# Fitting a nanobody to a Bacteroidales 9-O-acetylesterase

This site on a Bacteroidales 9-O-acetylesterase presents a tryptophan, a histidine and a phenylalanine among loops rich in charged and polar groups. A binder has to cover the rings while leaving their polar neighbours either water or a hydrogen-bonding partner. All structures and outcomes here are computed, with no assay behind them.

Target sequence: MIARAKTYGEKLPYSGPIYRSHQIVGNKIILSFDHTDGGLKSSDGKELKGFAIAGRNHEFHWAKAEIDGDKIIVSAPEAVPYPVAVRYAWANNPVCNLYNGAGLPASPFRTDDWRGITQKD

Starting nanobody: QVQLVESGGGLVQAGDSLRLSCAASGRTTKIYAMGWFRQAPGKERERVASIMVSGGGKDYADSVKGRFTISRDNAKRTLYLQMNTLKPEDTAVYYCAAMDAFADLYWGQGTQVTVSS

Structure prediction before any mutation:
Amino acid sequence: MIARAKTYGEKLPYSGPIYRSHQIVGNKIILSFDHTDGGLKSSDGKELKGFAIAGRNHEFHWAKAEIDGDKIIVSAPEAVPYPVAVRYAWANNPVCNLYNGAGLPASPFRTDDWRGITQKD
Amino acid sequence: QVQLVESGGGLVQAGDSLRLSCAASGRTTKIYAMGWFRQAPGKERERVASIMVSGGGKDYADSVKGRFTISRDNAKRTLYLQMNTLKPEDTAVYYCAAMDAFADLYWGQGTQVTVSS
Repeated sequence: MIARAKTYGEKLPYSGPIYRSHQIVGNKIILSFDHTDGGLKSSDGKELKGFAIAGRNHEFHWAKAEIDGDKIIVSAPEAVPYPVAVRYAWANNPVCNLYNGAGLPASPFRTDDWRGITQKD
Repeated sequence: QVQLVESGGGLVQAGDSLRLSCAASGRTTKIYAMGWFRQAPGKERERVASIMVSGGGKDYADSVKGRFTISRDNAKRTLYLQMNTLKPEDTAVYYCAAMDAFADLYWGQGTQVTVSS
């Protein structure tokens, strides 16, 4: 994977899925990604982990995530019926398993830009 | 920092009921959701039931709907899981979990539930 002596800040030639955009559809949020390379998958074909969803009150709850082609459908219909935001692996020591078809993992991401909740350093 | 302590696990027979409790303590963290997860040997941890602390929403895994009930006593800061009609497939370590405003997760130490046939 890493082959260059000058890799400061350079993007590696391969990456896992990168969050691109989302669409709110009823009680679901549909995520689109770049770098799906043969499709999205979980690390062992099991249920996706590491997703959280929130409504307009900014209160995150665990979410179900299902792969649909190159997209992921995220929901918690009874707990968060009117979702506006999704986060993936946005926690200390997250349990997460999203990969692309090339076997590379997705990095943590969020769809919101809510102030004061930006990064875990 | 939130601390979570589970209790109420044990050995029961299929068809029995059991009630788990999770006491939450600590002052510095706003918790927006709480839940019960379980992990059987050789399996991944899975969410069983969860509840929004602000009220309203509850969610259950399909495998426990109609049998388990999640509830919370806000005054005591205690989360409950009433488990009815237990099956051997419910055997696992049950963990209390909480999610704060930053989506950070807090876990209890777990309590063993064993259901014999």

Residues are numbered sequentially along each chain, not by an antibody scheme. At the start, the binder's Ala33, Phe37, Arg47, Ser50, Ala97, Met99 and Leu105 surround target Trp62, so the framework shares the interface with the CDR loops.

Trial 1. L105W enlarges the binder's Leu105, a CDR3 residue resting against target Trp62. Predicted binding goes down, and leucine stays. The variant cannot be placed on the target with confidence, but a plausible reading is that a second indole ring does not fit here.

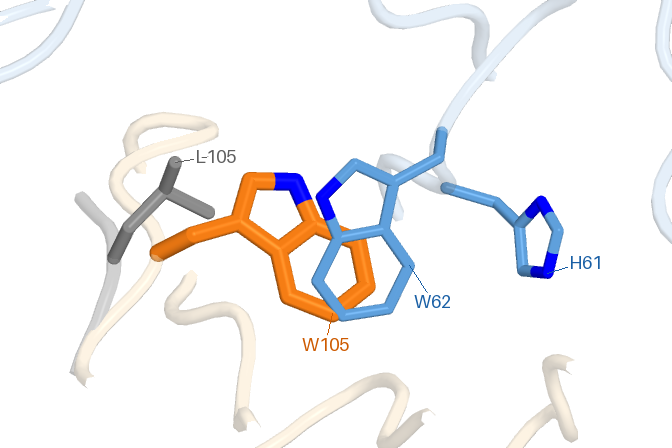
L105W overlaid on the earlier pose near target His61 and Trp62, with the old side chain gray, the new one orange and target residues blue. Dashes in these pictures mark polar contacts in a single prediction; the text goes by what most predictions agree on, which may be fewer bonds.

Trial 2. F102Q puts an amide in place of CDR3's Phe102, whose ring lies against target Gly116 and Ile117. With F102Q, the binder is expected to bind about as tightly, and the replacement is not kept. Gln102 only grazes target Trp90 and Arg115, which suggests that the ring's packing is dispensable.

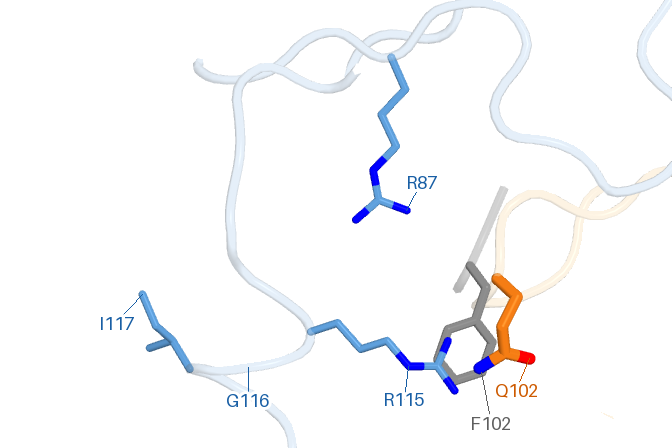
F102Q with target Arg87, Arg115, Gly116 and Ile117.

Trial 3. A98K introduces a long, positive side chain at CDR3's Ala98, which just brushes target Trp62. The binder bearing A98K is predicted to engage the target less tightly than the best design so far, so alanine remains. No reliable pose emerges. Lysine may disturb the flanking binder residues, Ala97 and Met99, which both contact that tryptophan.

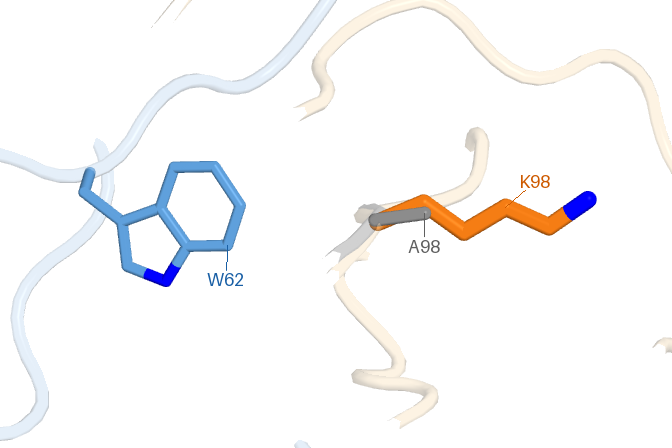
A98K beside target Trp62.

Trial 4. M34W adds bulk at Met34, a CDR1 residue in marginal contact with target Trp62. The model says M34W weakens the interface, and it is dropped. The variant's placement is uncertain. This position usually points into a nanobody's core, so tryptophan might distort the support beneath the loop.

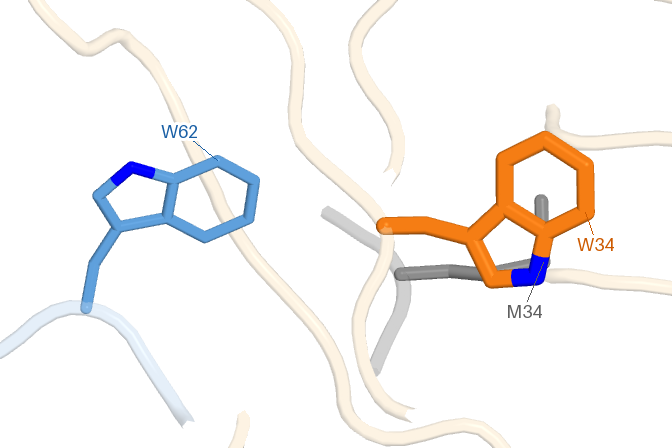
M34W beside target Trp62.

Trial 5. D59E lengthens the binder's Asp59, a CDR2 residue close to the like-charged target Glu78. The change seems to help predicted binding, and the variant becomes the best design so far. Binder Glu59 lies against target His61, Ala76, Glu78 and Ala79, hydrogen bonding to the backbone of the last two. Binder Arg47 also gains a hydrogen bond to the backbone of target Trp62. Since the charge is unchanged, the benefit probably comes from the reach of one extra methylene.

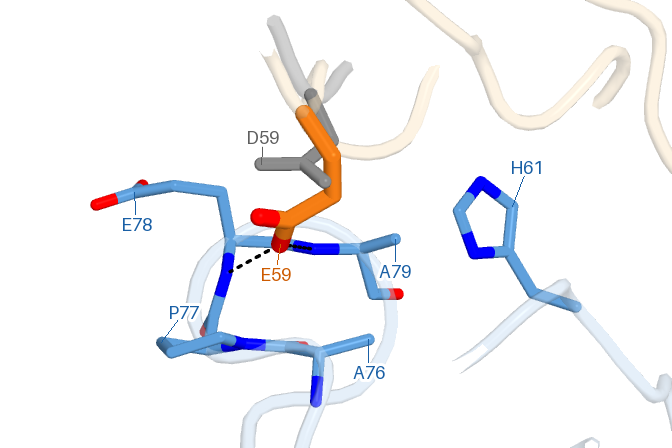
D59E with target His61, Ala76, Pro77, Glu78 and Ala79.

Trial 6. G35M adds a side chain at CDR1's Gly35, which scarcely meets target Trp62. Predicted binding falls sharply, and glycine stays. There is no dependable pose to inspect, but methionine likely fills space that the target's ring needs. A residue can matter simply by leaving room.

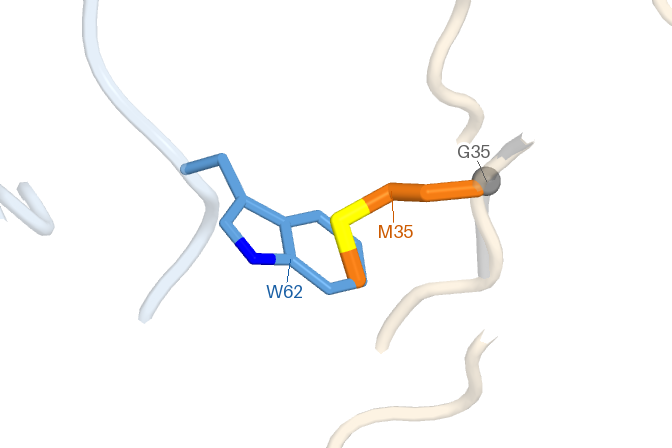
G35M overlaid on the earlier pose beside target Trp62.

Trial 7. F102N places a short amide at the binder's Phe102, which in the best design so far leans on target Thr118. With F102N, the binder is expected to bind more tightly, and the replacement joins D59E. Asn102 hydrogen bonds to the backbone of target Ile117. Its shorter side chain may position the amide better than glutamine's does, although glutamine was tried without D59E.

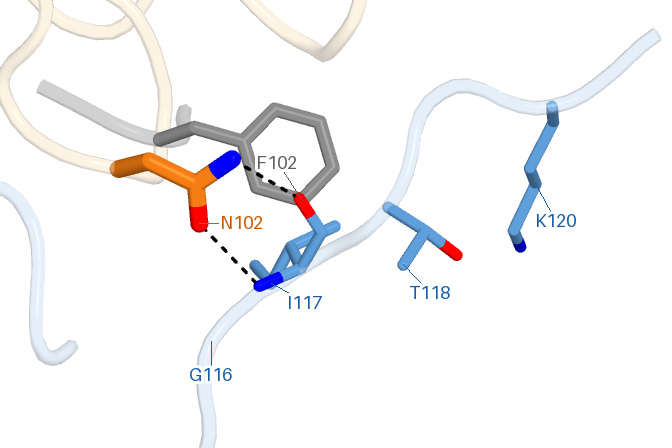
F102N with target Gly116, Ile117, Thr118 and Lys120.

Trial 8. Y32N removes the ring of CDR1's Tyr32, which sits against target Glu59. The binder bearing Y32N is predicted to hold the target about as tightly as the best design so far, so tyrosine is retained. Asn32 touches the same glutamate, suggesting that this contact does not require an aromatic ring.

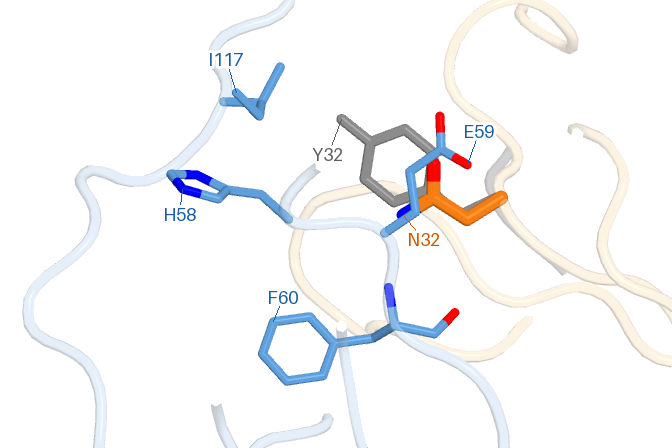
Y32N with target His58, Glu59, Phe60 and Ile117.

Trial 9. S50Y enlarges CDR2's Ser50, which hydrogen bonds to target His61 and nestles against both it and Trp62. The model says S50Y greatly weakens the interface, so serine stays. No trustworthy pose results. Tyrosine still offers a hydroxyl, but its ring probably carries that group past the histidine and crowds the target.

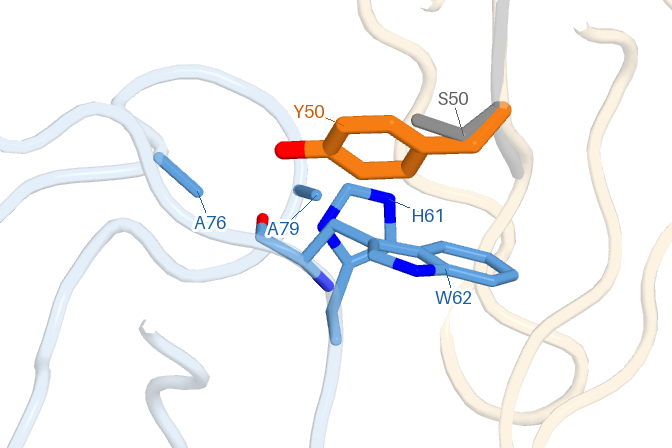
S50Y overlaid on the earlier pose with target His61, Trp62, Ala76 and Ala79.

Trial 10. G57Q adds a polar side chain at CDR2's Gly57, which skims target Glu78 and Ala79. The change seems to hurt predicted binding badly and is discarded. With the variant's placement unresolved, the cause is unclear. The loop may need either glycine's small size or the backbone angles it permits.

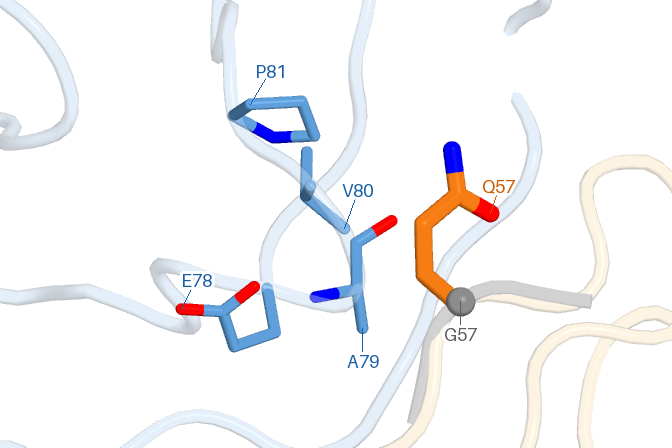
G57Q overlaid on the earlier pose with target Glu78, Ala79, Val80 and Pro81.

Trial 11. Y32T puts a small, branched alcohol in place of the binder's Tyr32, still resting on target Glu59. Predicted binding goes up, and Y32T is carried forward with D59E and F102N. Thr32 keeps the glutamate contact and adds a hydrogen bond to the backbone of target Phe60. Elsewhere, binder Asn102 and Leu105 gain contacts with target Gly116 and Ala91, respectively. Shrinking to asparagine brings no gain, so the new hydrogen bond is a likelier explanation than size alone.

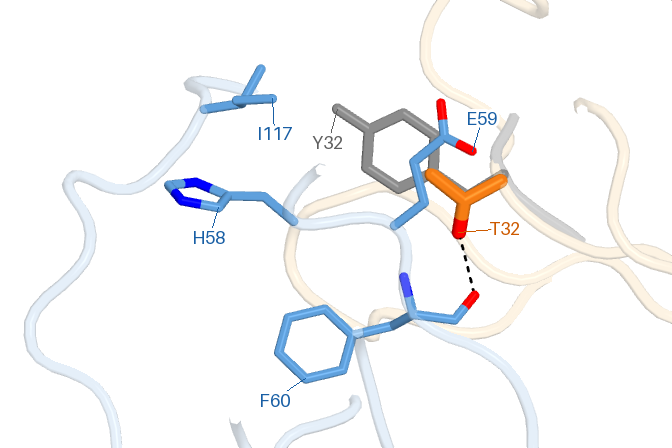
Y32T with target His58, Glu59, Phe60 and Ile117.

Trial 12. K58T shortens and neutralizes CDR2's Lys58, which lightly touches target Glu78 and Ala79. With K58T, the binder is expected to bind less tightly, so lysine remains. Thr58 makes the same faint contacts, and binder Asp104 even gains a hydrogen bond to the backbone of target Asn92. The contacts do not explain the loss, though weaker long-range attraction to target Glu78 might.

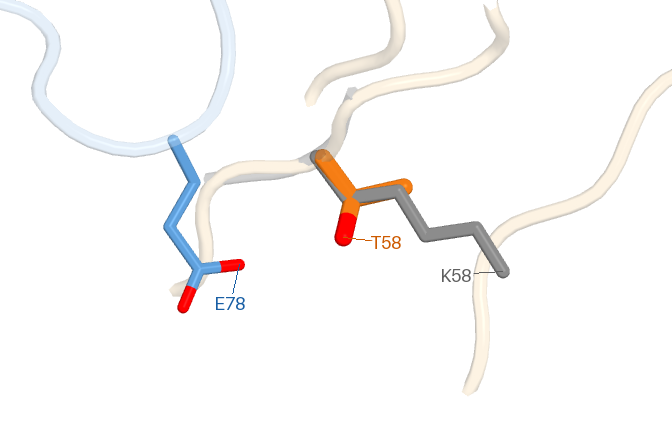
K58T beside target Glu78.

Trial 13. M99R brings a positive charge to CDR3's Met99, which lies among target Ala52, Phe60, His61 and Trp62. The binder bearing M99R is predicted to engage the target far less tightly than the best design so far, and is set aside. It has no convincing pose. Methionine's flexible, nonpolar chain suits this patch, whereas arginine would probably have to shed water without finding a compensating partner.

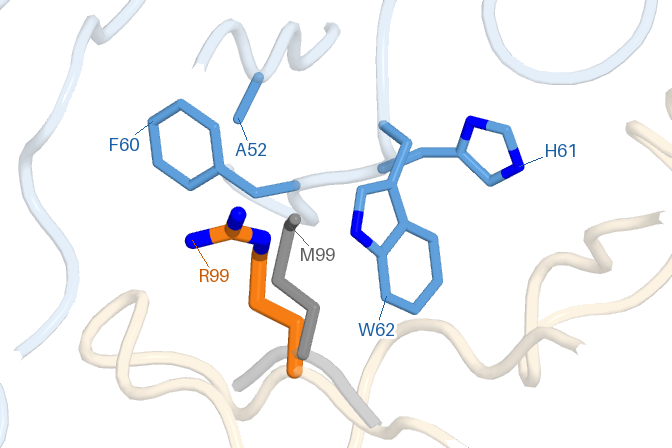
M99R overlaid on the earlier pose with target Ala52, Phe60, His61 and Trp62.

Trial 14. S54Y places a ring at CDR2's Ser54, which hydrogen bonds to target Glu59. The model says S54Y weakens the interface, and serine is kept. Tyr54 rests against the glutamate but loses the hydrogen bond. Packing is apparently a poor substitute for a well-placed hydroxyl beside this charged residue.

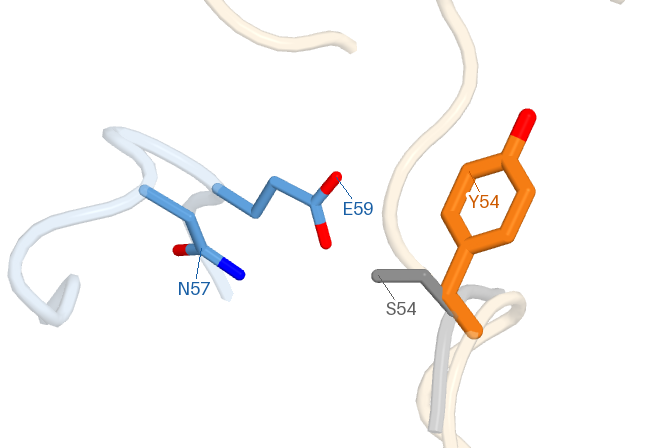
S54Y with target Asn57 and Glu59.

Trial 15. D104H exchanges an acid for a small ring at CDR3's Asp104, on the fringe of target Trp90, Ala91, Asn92 and Gln119. The change seems to do little to predicted binding, so aspartate stays. His104 settles against target Trp90 and Ala91, but the closer contact yields no clear gain.

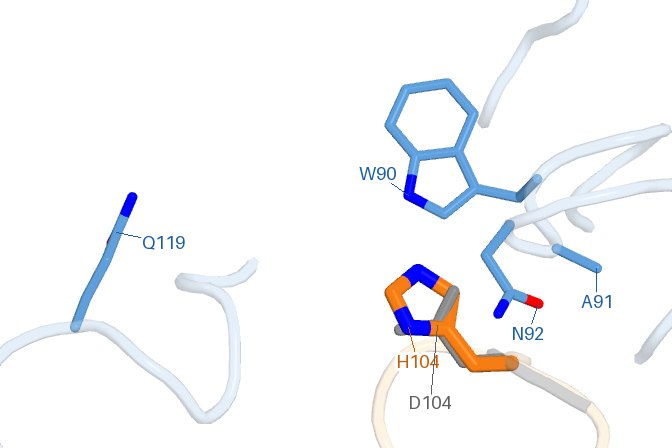
D104H with target Trp90, Ala91, Asn92 and Gln119.

Trial 16. D104W puts a larger ring at the same binder residue, Asp104, with its glancing contacts to target Trp90, Ala91, Asn92 and Gln119. Predicted binding drops steeply, and aspartate again remains. The variant cannot be positioned reliably. Because histidine is tolerated, tryptophan's bulk is a likelier cause than the lost negative charge.

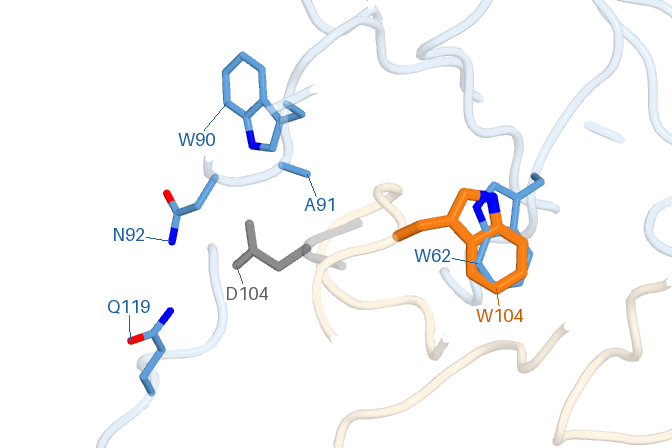
D104W overlaid on the earlier pose with target Trp62, Trp90, Ala91, Asn92 and Gln119.

The best design overall is Y32T/D59E/F102N. Its interface is modelled with confidence, and its predicted binding is far better than the starting nanobody's.

Final sequence: QVQLVESGGGLVQAGDSLRLSCAASGRTTKITAMGWFRQAPGKERERVASIMVSGGGKEYADSVKGRFTISRDNAKRTLYLQMNTLKPEDTAVYYCAAMDANADLYWGQGTQVTVSS

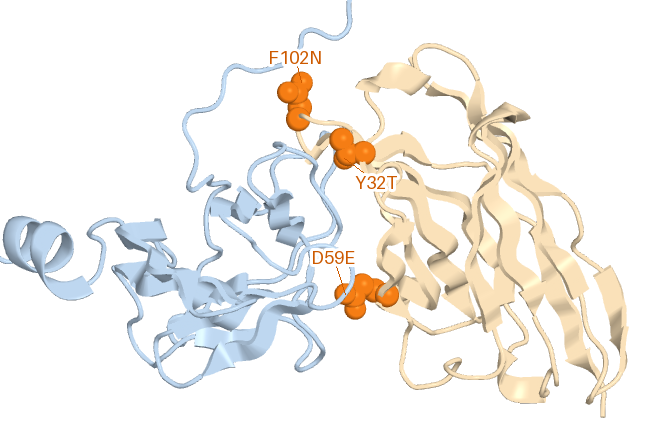
The final complex, with the target pale blue, the binder pale orange and side chains that differ from the start shown as orange spheres.

The predictions favor a binder that fits closely around target His61 and Trp62. The binder's Ala33, Phe37, Arg47, Ala97, Met99 and Leu105 supply the packing, although only the last two are varied here. Position 99 appears to want a nonpolar chain, and position 105 prefers leucine to tryptophan. Binder Gly35, Ser50 and Ala98 are best left small, as is Gly57 farther out.

Around that centre, the predictions favor polar side chains of suitable length to hydrogen bond with the target's backbone: binder Thr32 to target Phe60, binder Glu59 to target Glu78 and Ala79, and binder Asn102 to target Ile117. They also favor keeping the binder's Ser54 and Lys58. The replacements to avoid are long, positive side chains at binder positions 98 and 99, and large aromatic rings at 34, 50, 54, 104 and 105.